# Design review: a minibinder against an EthD domain-containing protein

The target is an EthD domain-containing protein from Alphaproteobacteria.

Target sequence: MTVTLITLLKRREGMSKADFIRYYEETHRLIGEQVLAGHATRYVRRFLHPADGTEQHEDADVVTEIDFPDQAACDACLTALADPATAAMIAADEENLFDRNRIRMFTVEEHQSALPPLPR

Starting binder sequence: SLKEIRRRRNLRRFKKEMKALLSEFRKAYKKASKGGKEAVLEDFIRRLNKLKEKYVSGGLLSERSFKLGIFMDLFL

Here is the predicted structure of the unmutated complex.
């Protein structure tokens, strides 16, 4: 019944990854928290660094996760974001941060394994 | 089905118009003086409402598809 949205995002051209992370966490995150408050149960940004140290053109820079307790909560959030003033606030900040041509959003089908507890 | 093909076409057309509106808004908002930002917001609100009239009131998209399309173009 939990609804999870995963978004892959790329920083805009001409922006360093360090500046991207700084701006996202110092400015854009606060807008996200304001909009998601009362709707989402988790808002997570996972900034990606290639494990082998080699960046590639097709790489995302961040994976975000937004979790809702159910579809009704997600739908209520969609309704709030459809408010034109709210949409404008978010859209205005996105220009400073993202390459809009490299964004993909996904719903999630989650499967979990039961693993033994770690040794002490 | 023909119904699904029309829905996909309408959604694709809406997404294109929505992206153009957002692109124009983002540029205008960044350029606007502090006192000019209110006019840019009012124009965006007016144009977004016109898109809703065209696609939702015109029967081309469900209200849910319209809202989802907006959400997918706003990045948190």
């Amino acid at each position: 019944m939990t609804v999870t949205l995963i978004t892959l995002l790329k920083r805009r051209e001409g922006m360093s990854k360090a500046d991207f992370i700084r701006y996202y966490e110092e400015t854009h995150r606060l807008i996200g928290e304001q909009v998601l408050a009362g709707h989402a149960t988790r808002y997570v940004r996972r900034f990606l660094h290639p494990a082998d140290g080699t960046e590639q053109h097709e790489d995302a820079d961040v994976v975000t996760e937004i979790d809702f307790p159910d579809q009704a909560a997600c739908d209520a959030c969609l309704t709030a974001l459809a408010d034109p003033a709210t949409a404008a606030m978010i859209a205005a900040d996105e220009e400073n941060l993202f390459d809009r041509n490299r964004i993909r959003m996904f719903t999630v089908e989650e499967h979990q394994s039961a693993l033994p507890p770690l040794p002490r | 089905s023909l119904k699904e093909i029309r829905r996909r076409r309408n959604l694709r057309r809406f997404k294109k118009e929505m992206k153009a509106l957002l692109s124009e808004f983002r540029k205008a908002y960044k350029k606007a003086s502090k006192g000019g930002k209110e006019a840019v917001l009012e124009d965006f609100i007016r144009r977004l409402n016109k898109l809703k009239e065209k696609y939702v009131s015109g029967g081309l998209l469900s209200e849910r598809s319209f809202k989802l399309g907006i959400f997918m173009d706003l990045f948190l």

Every structure and outcome here is a computed prediction, untested by experiment.

## The binder's C-terminal loop and the helices beside it

Round 1 combines K30T+I45V+L74R. The bottom line is poorer predicted binding, so the starting design remains the parent sequence, on which each round builds. In the parent, binder L74 rests against target A87, I90 and A91, binder I45 meets target P84, and binder K30 grazes target E95 and N96. The variant cannot be placed reliably on the target. A charge on the nonpolar patch under L74 is a plausible cause, but this round cannot separate the mutations.

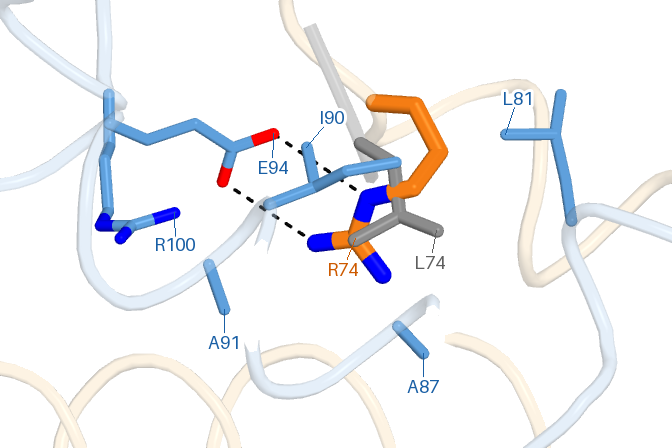
L74R near target A87, I90 and A91, with the old side chain in gray, the new one in orange and target residues in blue. The close-ups each come from a single predicted structure, whose polar contacts are dashed; some don't hold up in repeat predictions, and the text doesn't count them.

Round 2 evaluates L22K, which is predicted to neither help nor hurt binding. The leucine on binder helix 1 only brushes target A91, whereas lysine lies against it and forms a salt bridge with target E94. The ion pair may only repay the cost of ordering and partly desolvating the lysine. The mutation is not kept.

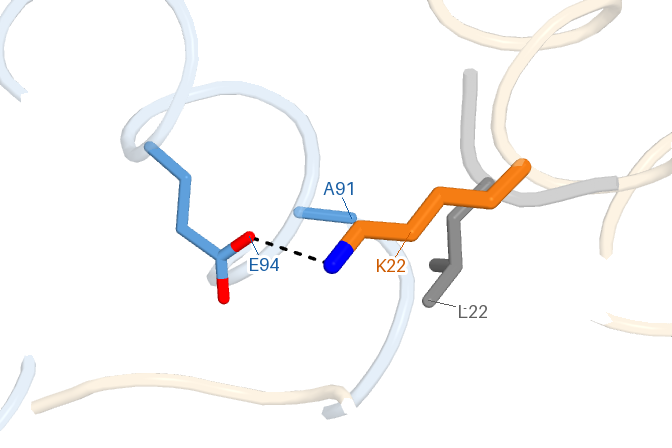
L22K beside target A91 and E94.

With L22Y+F75V+L76I in round 3, the binder is modelled to hold the target about as tightly, and the parent stands. Tyrosine makes fuller contact with target A91. In the binder's terminal loop, valine keeps phenylalanine's contacts with target L9, E94, F98 and I103 but not R100. Isoleucine stays against target L36, I66 and I90, trading side-chain contact with Y43 for G32. The loop's backbone still hydrogen-bonds to target H28 and E94 from position 75, and to Y24 and Y43 from position 76, which may explain the tolerance.

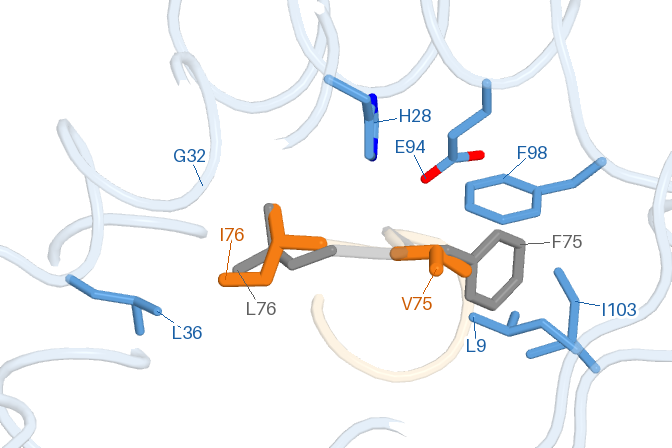
L76I and F75V among target L9, H28, G32, L36, E94, F98 and I103.

For predicted binding, F75W in round 4 is inconsequential, and it is set aside. Tryptophan touches the same target residues as phenylalanine (L9, E94, F98, R100 and I103) and preserves the backbone hydrogen bonds. The site seems to accept a larger ring without rewarding it.

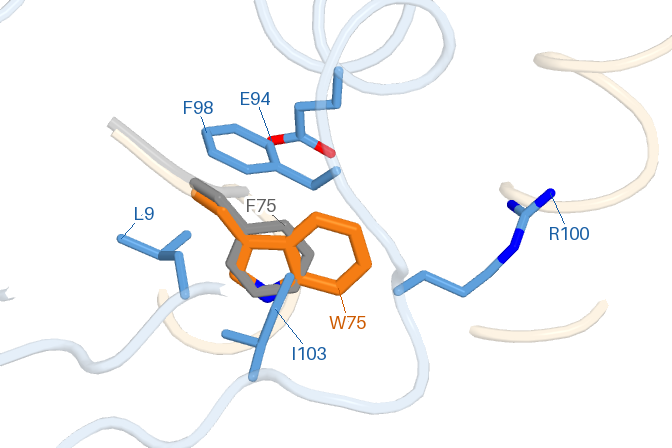
F75W with target L9, E94, F98, R100 and I103.

Round 5 takes L74R alone, and the bottom line is weaker predicted binding. Without the leucine against target A87, I90 and A91, no dependable bound arrangement emerges. Those nonpolar side chains probably cannot compensate arginine for the water it would shed. This mutation could by itself account for round 1, though that does not clear its companions there. The parent keeps L74.

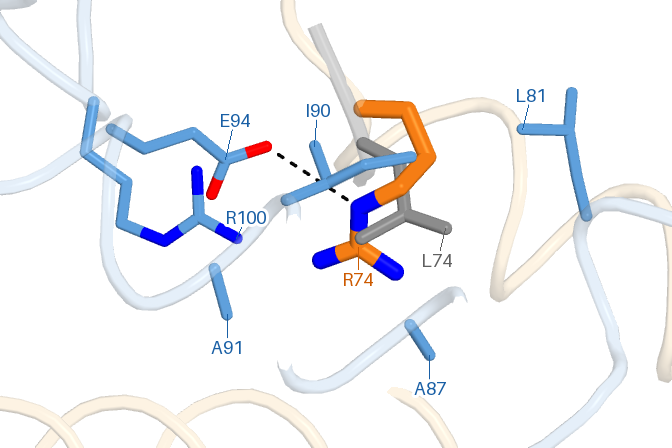
L74R with target L81, A87, I90, A91, E94 and R100.

## The binder's helical face

Round 6 evaluates R64Y on binder helix 3, which leaves computed binding about the same. Arginine's salt bridge to target D75 gives way to a contact between tyrosine and target L78. Either the two interactions are of similar worth or neither matters much. The parent sequence is unchanged.

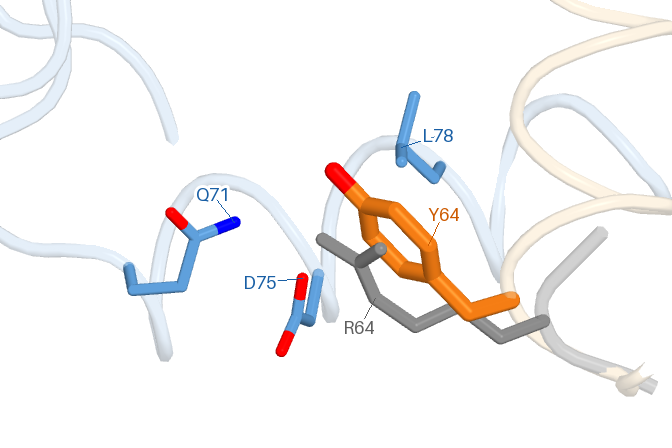
R64Y near target Q71, D75 and L78.

With R64H+M72L+L74M in round 7, the binder is expected to bind just as tightly, and none of them is adopted. Histidine loses the salt bridge and only skims target D75 and L78. Binder L72 settles against target M105, which methionine scarcely reached. Binder M74 retains target A87 and I90 but lets go of A91. Set beside L74R, this suggests that position 74 needs nonpolar character more than leucine's exact shape.

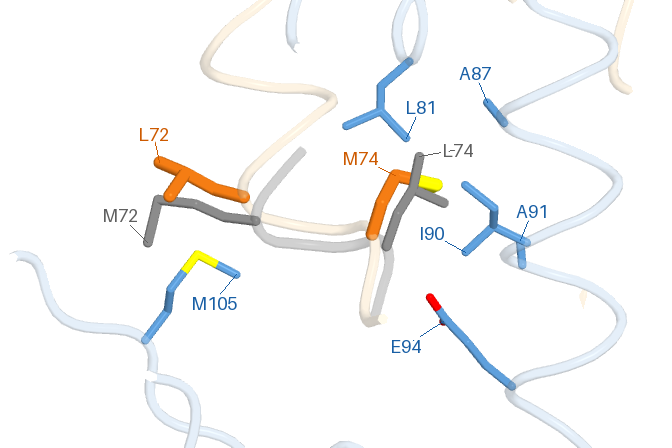
L74M and M72L with target L81, A87, I90, A91, E94 and M105.

For modelled binding, F25L in round 8 makes little difference and is not retained. The ring on binder helix 1 spans target A88, A91 and A92, while leucine reaches only A88. Binder M72 and F75 meanwhile gain contact with target M105. These gains may offset the loss, or full coverage of the alanines may be unnecessary.

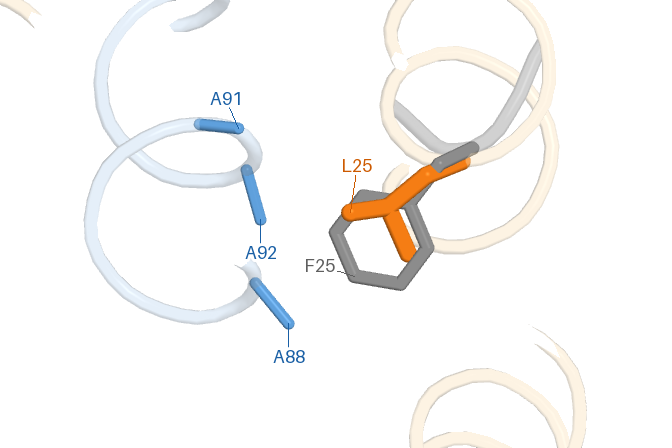
F25L opposite target A88, A91 and A92.

The bottom line on R64Q, in round 9, is that predicted binding is unaffected. Neutral glutamine cannot form the salt bridge to target D75 and makes only glancing contact with it and L78. Since nothing substantial replaces the bridge, it appears dispensable. The parent still carries R64.

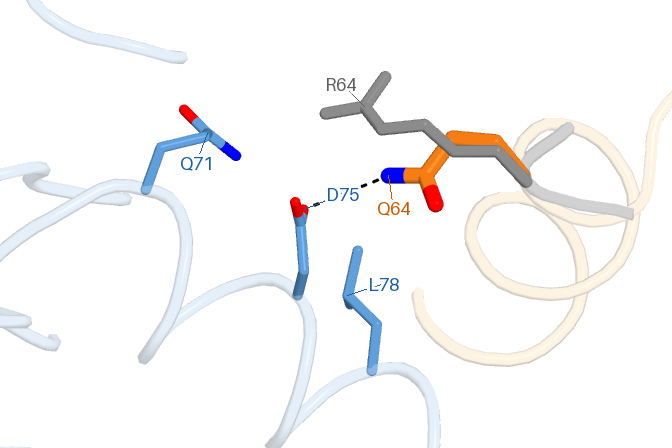
R64Q alongside target Q71, D75 and L78.

Round 10 evaluates F44K, which hurts predicted binding and is dropped. The phenylalanine on binder helix 2 covers target A87 and A88; with lysine, the binder's position on the target becomes uncertain. A charged amine is probably a poor partner for alanine methyl groups, and losing the ring might also loosen the binder's own helical packing.

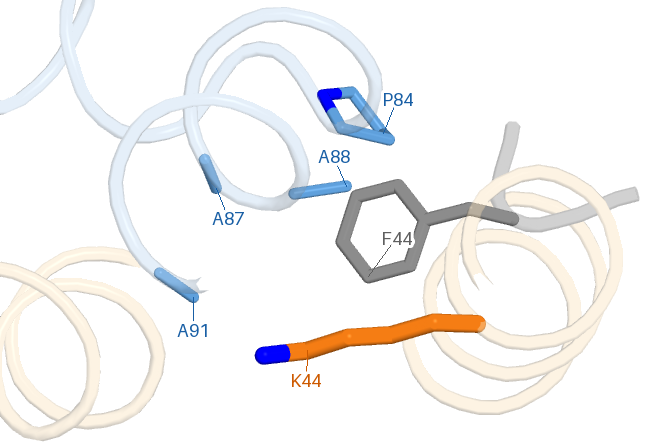
F44K facing target P84, A87, A88 and A91.

## Around target E94 and P84

With F75H in round 11, the binder is predicted to bind far more tightly, and this variant becomes the parent sequence. Histidine keeps the backbone hydrogen bonds to target H28 and E94 and the contacts with E94, F98 and I103, while those with L9 and R100 fall away. Elsewhere, binder M72 gains target M105 and binder L76 gains target V35.

A compact ring that can hydrogen-bond may suit this partly charged site better than phenylalanine or tryptophan. Smaller size alone seems insufficient, because valine also withdraws from R100 in round 3, in a combination with no predicted gain. The contacts do not fully explain so large an effect.

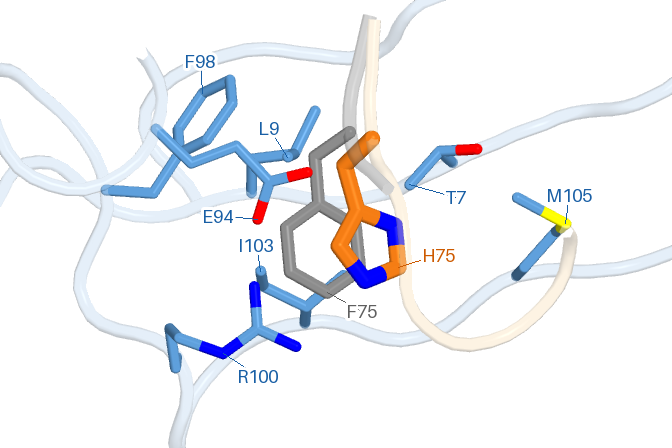
F75H among target T7, L9, E94, F98, R100, I103 and M105.

For predicted binding, L48Y in round 12 is beneficial, and it joins F75H in the parent. Tyrosine on binder helix 2 preserves leucine's contact with target P84 and adds a hydrogen bond to the backbone of target A82. Nearby, binder F44 shifts from target A87 to P84, and binder I45 leaves target A85. Aromatic rings sit well against proline, so the gain plausibly comes from pairing that fit with a hydroxyl able to reach the backbone.

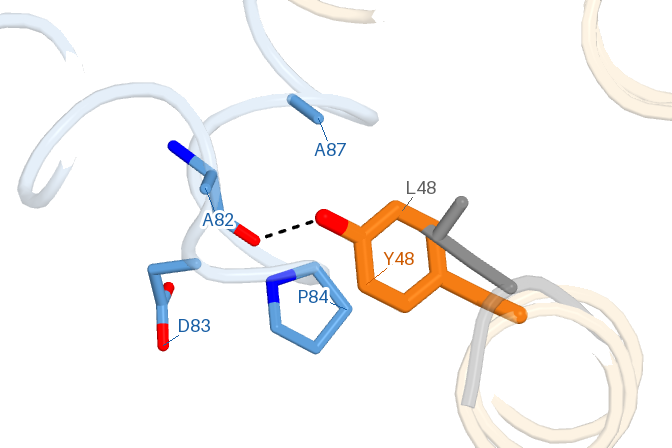
L48Y beside target A82, D83, P84 and A87.

Round 13 combines R26A+I70V+D73E. The bottom line is improved predicted binding, and all three are carried forward. In the parent, binder R26 forms salt bridges with target E94 and E95 and a hydrogen bond to the backbone of A91, but it also presses against the positively charged target R100. Alanine keeps only a contact with E95. Binder position 70 remains marginal to the interface, while E73 gives up aspartate's salt bridge with target R100 and just grazes E94.

The neighbours rearrange as well. Binder K19 hydrogen-bonds to the backbone of target R100, binder K27 pairs with target E95, and binder L22 closes on target A91. Binder F25 and L74 lose A91, and binder M72 loses target M105. Relief of charge repulsion and room for the lysines could outweigh the lost bridges, but no single mutation can be credited.

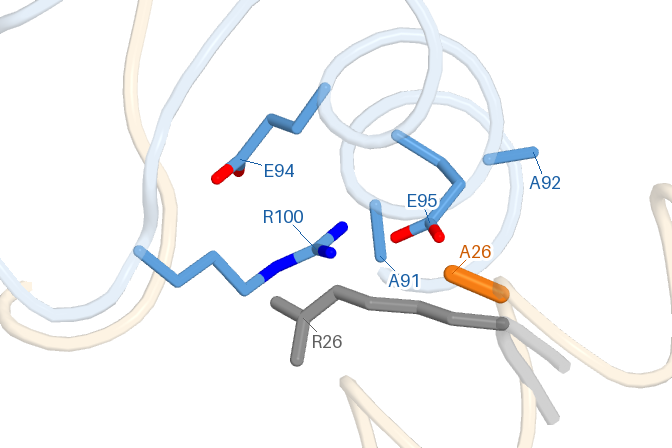
R26A with target A91, A92, E94, E95 and R100.

## Helix 3, the terminal pocket and helix 1

Round 14 evaluates V70M, which neither helps nor hurts modelled binding and is left out. Valine lightly touches target L81 and A82, and methionine is similarly loose against L81 and A87. Binder L76 picks up target V35 as binder K67 loses target A82. Position 70 seems too peripheral for the extra length to matter.

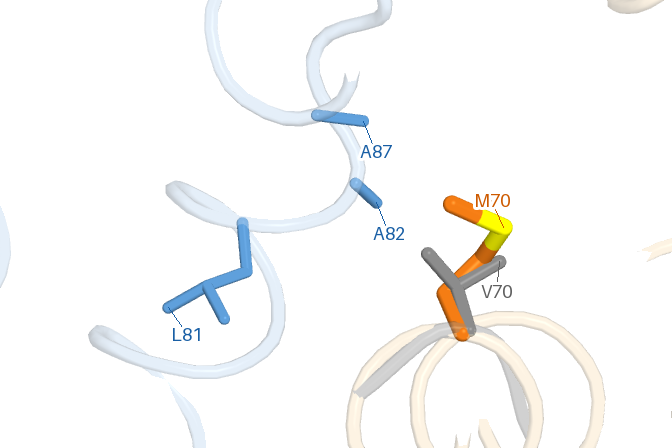
V70M near target L81, A82 and A87.

With L68K+F71M+L76I in round 15, the binder is computed to bind about as tightly, so the parent stays. Lysine retains only a trace of leucine's contact with target L78. Methionine covers the same target L5, L78, L81 and M105 as phenylalanine, and isoleucine matches leucine against target G32, L36, Y43, I66 and I90. Binder K19 and K30 lose their hydrogen bonds to target R100 and N96, and binder I45 leaves target P84. Positions 71 and 76 apparently accept other sizeable nonpolar side chains.

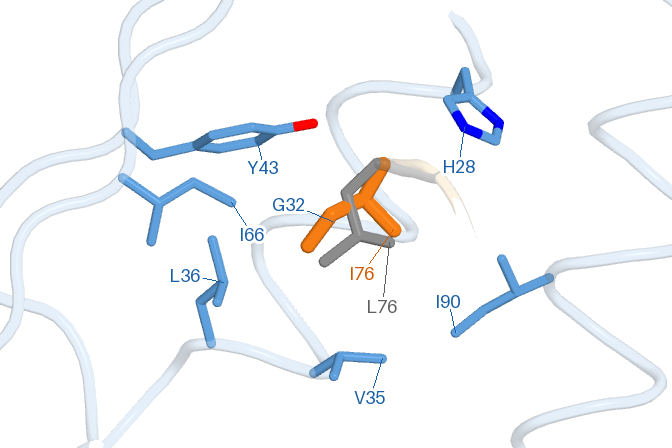
L76I among target H28, G32, V35, L36, Y43, I66 and I90.

For predicted binding, L76A in round 16 is harmful, and leucine is retained. Alanine keeps the backbone hydrogen bonds to target Y24 and Y43 and still touches Y43, but no longer reaches G32, L36, I66 or I90. Binder H75 loses a hydrogen bond to target E94, as does binder K19 to the backbone of target R100. Binder L74 regains target A91, and binder K27 moves away from R100. The likeliest cost is an underfilled hydrophobic pocket, for which backbone anchoring does not compensate.

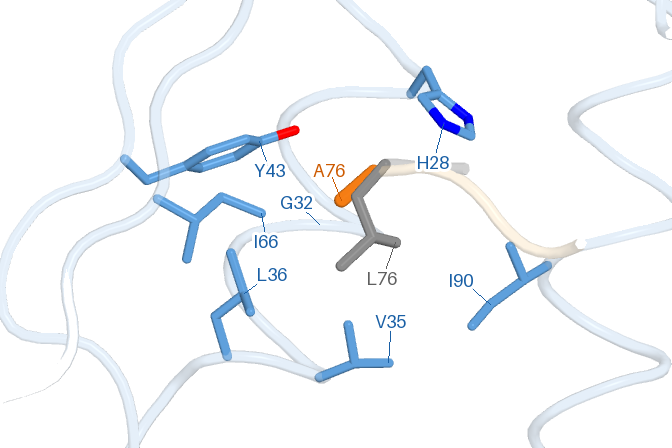
L76A with target H28, G32, V35, L36, Y43, I66 and I90.

Round 17 combines A26R+A39E+L68M, and the bottom line is poorer expected binding, so the parent is unchanged. Where alanine touched only target E95, arginine also meets A91 and forms a salt bridge with E94, but again crowds R100. The contacts that binder K19, L22 and K27 gained in round 13 disappear, and those that F25, M72 and L74 lost return. Binder position 39 has no lasting contact with the target as either residue, and M68 loosens contact with target L78. This mirror image of round 13 points toward R26 as a liability, although neither round isolates it.

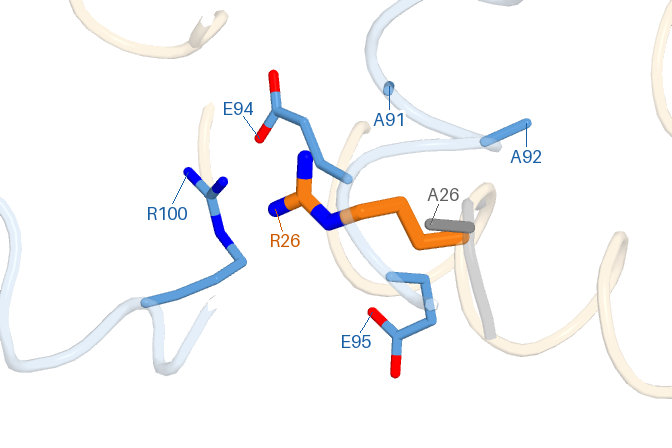
A26R beside target A91, A92, E94, E95 and R100.

Round 18 evaluates L76M, which leaves predicted binding about level and is not adopted. Methionine preserves the backbone hydrogen bonds and the contacts with target G32, L36, Y43 and I66, exchanging I90 for L81. Taken with isoleucine and alanine, it suggests that this pocket needs nonpolar volume and is flexible about shape.

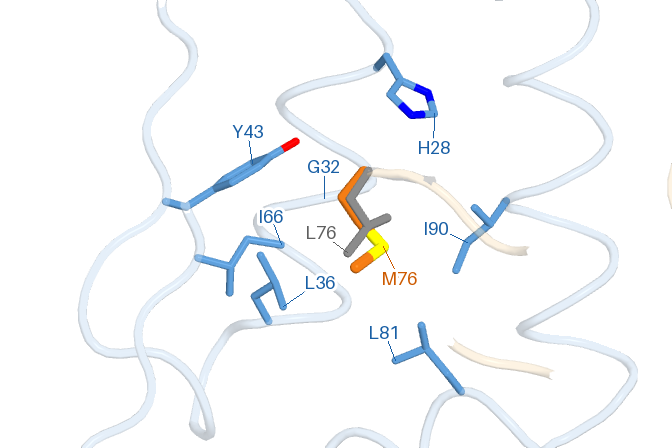
L76M among target H28, G32, L36, Y43, I66, L81 and I90.

## The whole interface

The best design is the parent sequence from round 13, which carries R26A+L48Y+I70V+D73E+F75H and is predicted to bind far better than the starting design, with a confidently modelled interface.

Final sequence: SLKEIRRRRNLRRFKKEMKALLSEFAKAYKKASKGGKEAVLEDFIRRYNKLKEKYVSGGLLSERSFKLGVFMELHL

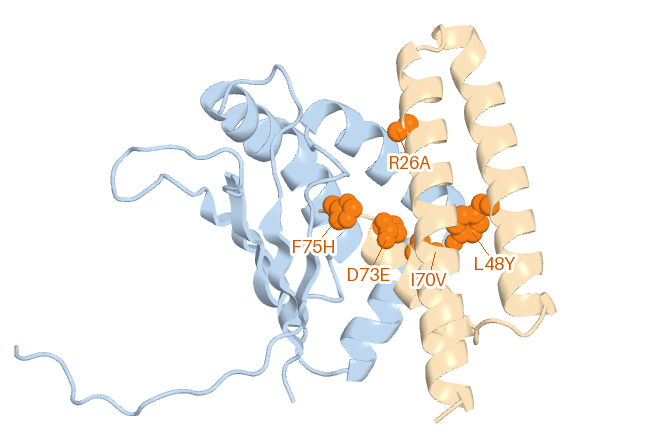
The final complex, with the target in pale blue, the binder in pale orange and the side chains that differ from the start as orange spheres.

The predictions favor a binder anchored by its C-terminal loop, whose backbone hydrogen-bonds to target Y24, H28, Y43 and E94. Binder position 74 wants a nonpolar side chain against target A87 and I90. Position 75 does best with histidine, which in the final model sits among target L9, F98 and I103 and makes a further hydrogen bond to E94. Position 76 needs the bulk of leucine, isoleucine or methionine to fill the pocket around target L36 and I66.

On the binder's helices, the predictions favor tyrosine at 48 against target P84 and the A82 backbone, phenylalanine over lysine at 44, and, less certainly, a small residue at 26. Phenylalanine or methionine at 71 covers the target's patch around L78 and M105, while binder positions 22, 25, 64 and 70 tolerate the substitutions tried.

The things to avoid are positive charge at binder 44 or 74, a side chain as small as alanine at 76, and probably arginine at 26 beside target R100. Salt bridges alone are a poor guide here, since neither adding one at 22 nor removing one at 64 shifts predicted binding appreciably.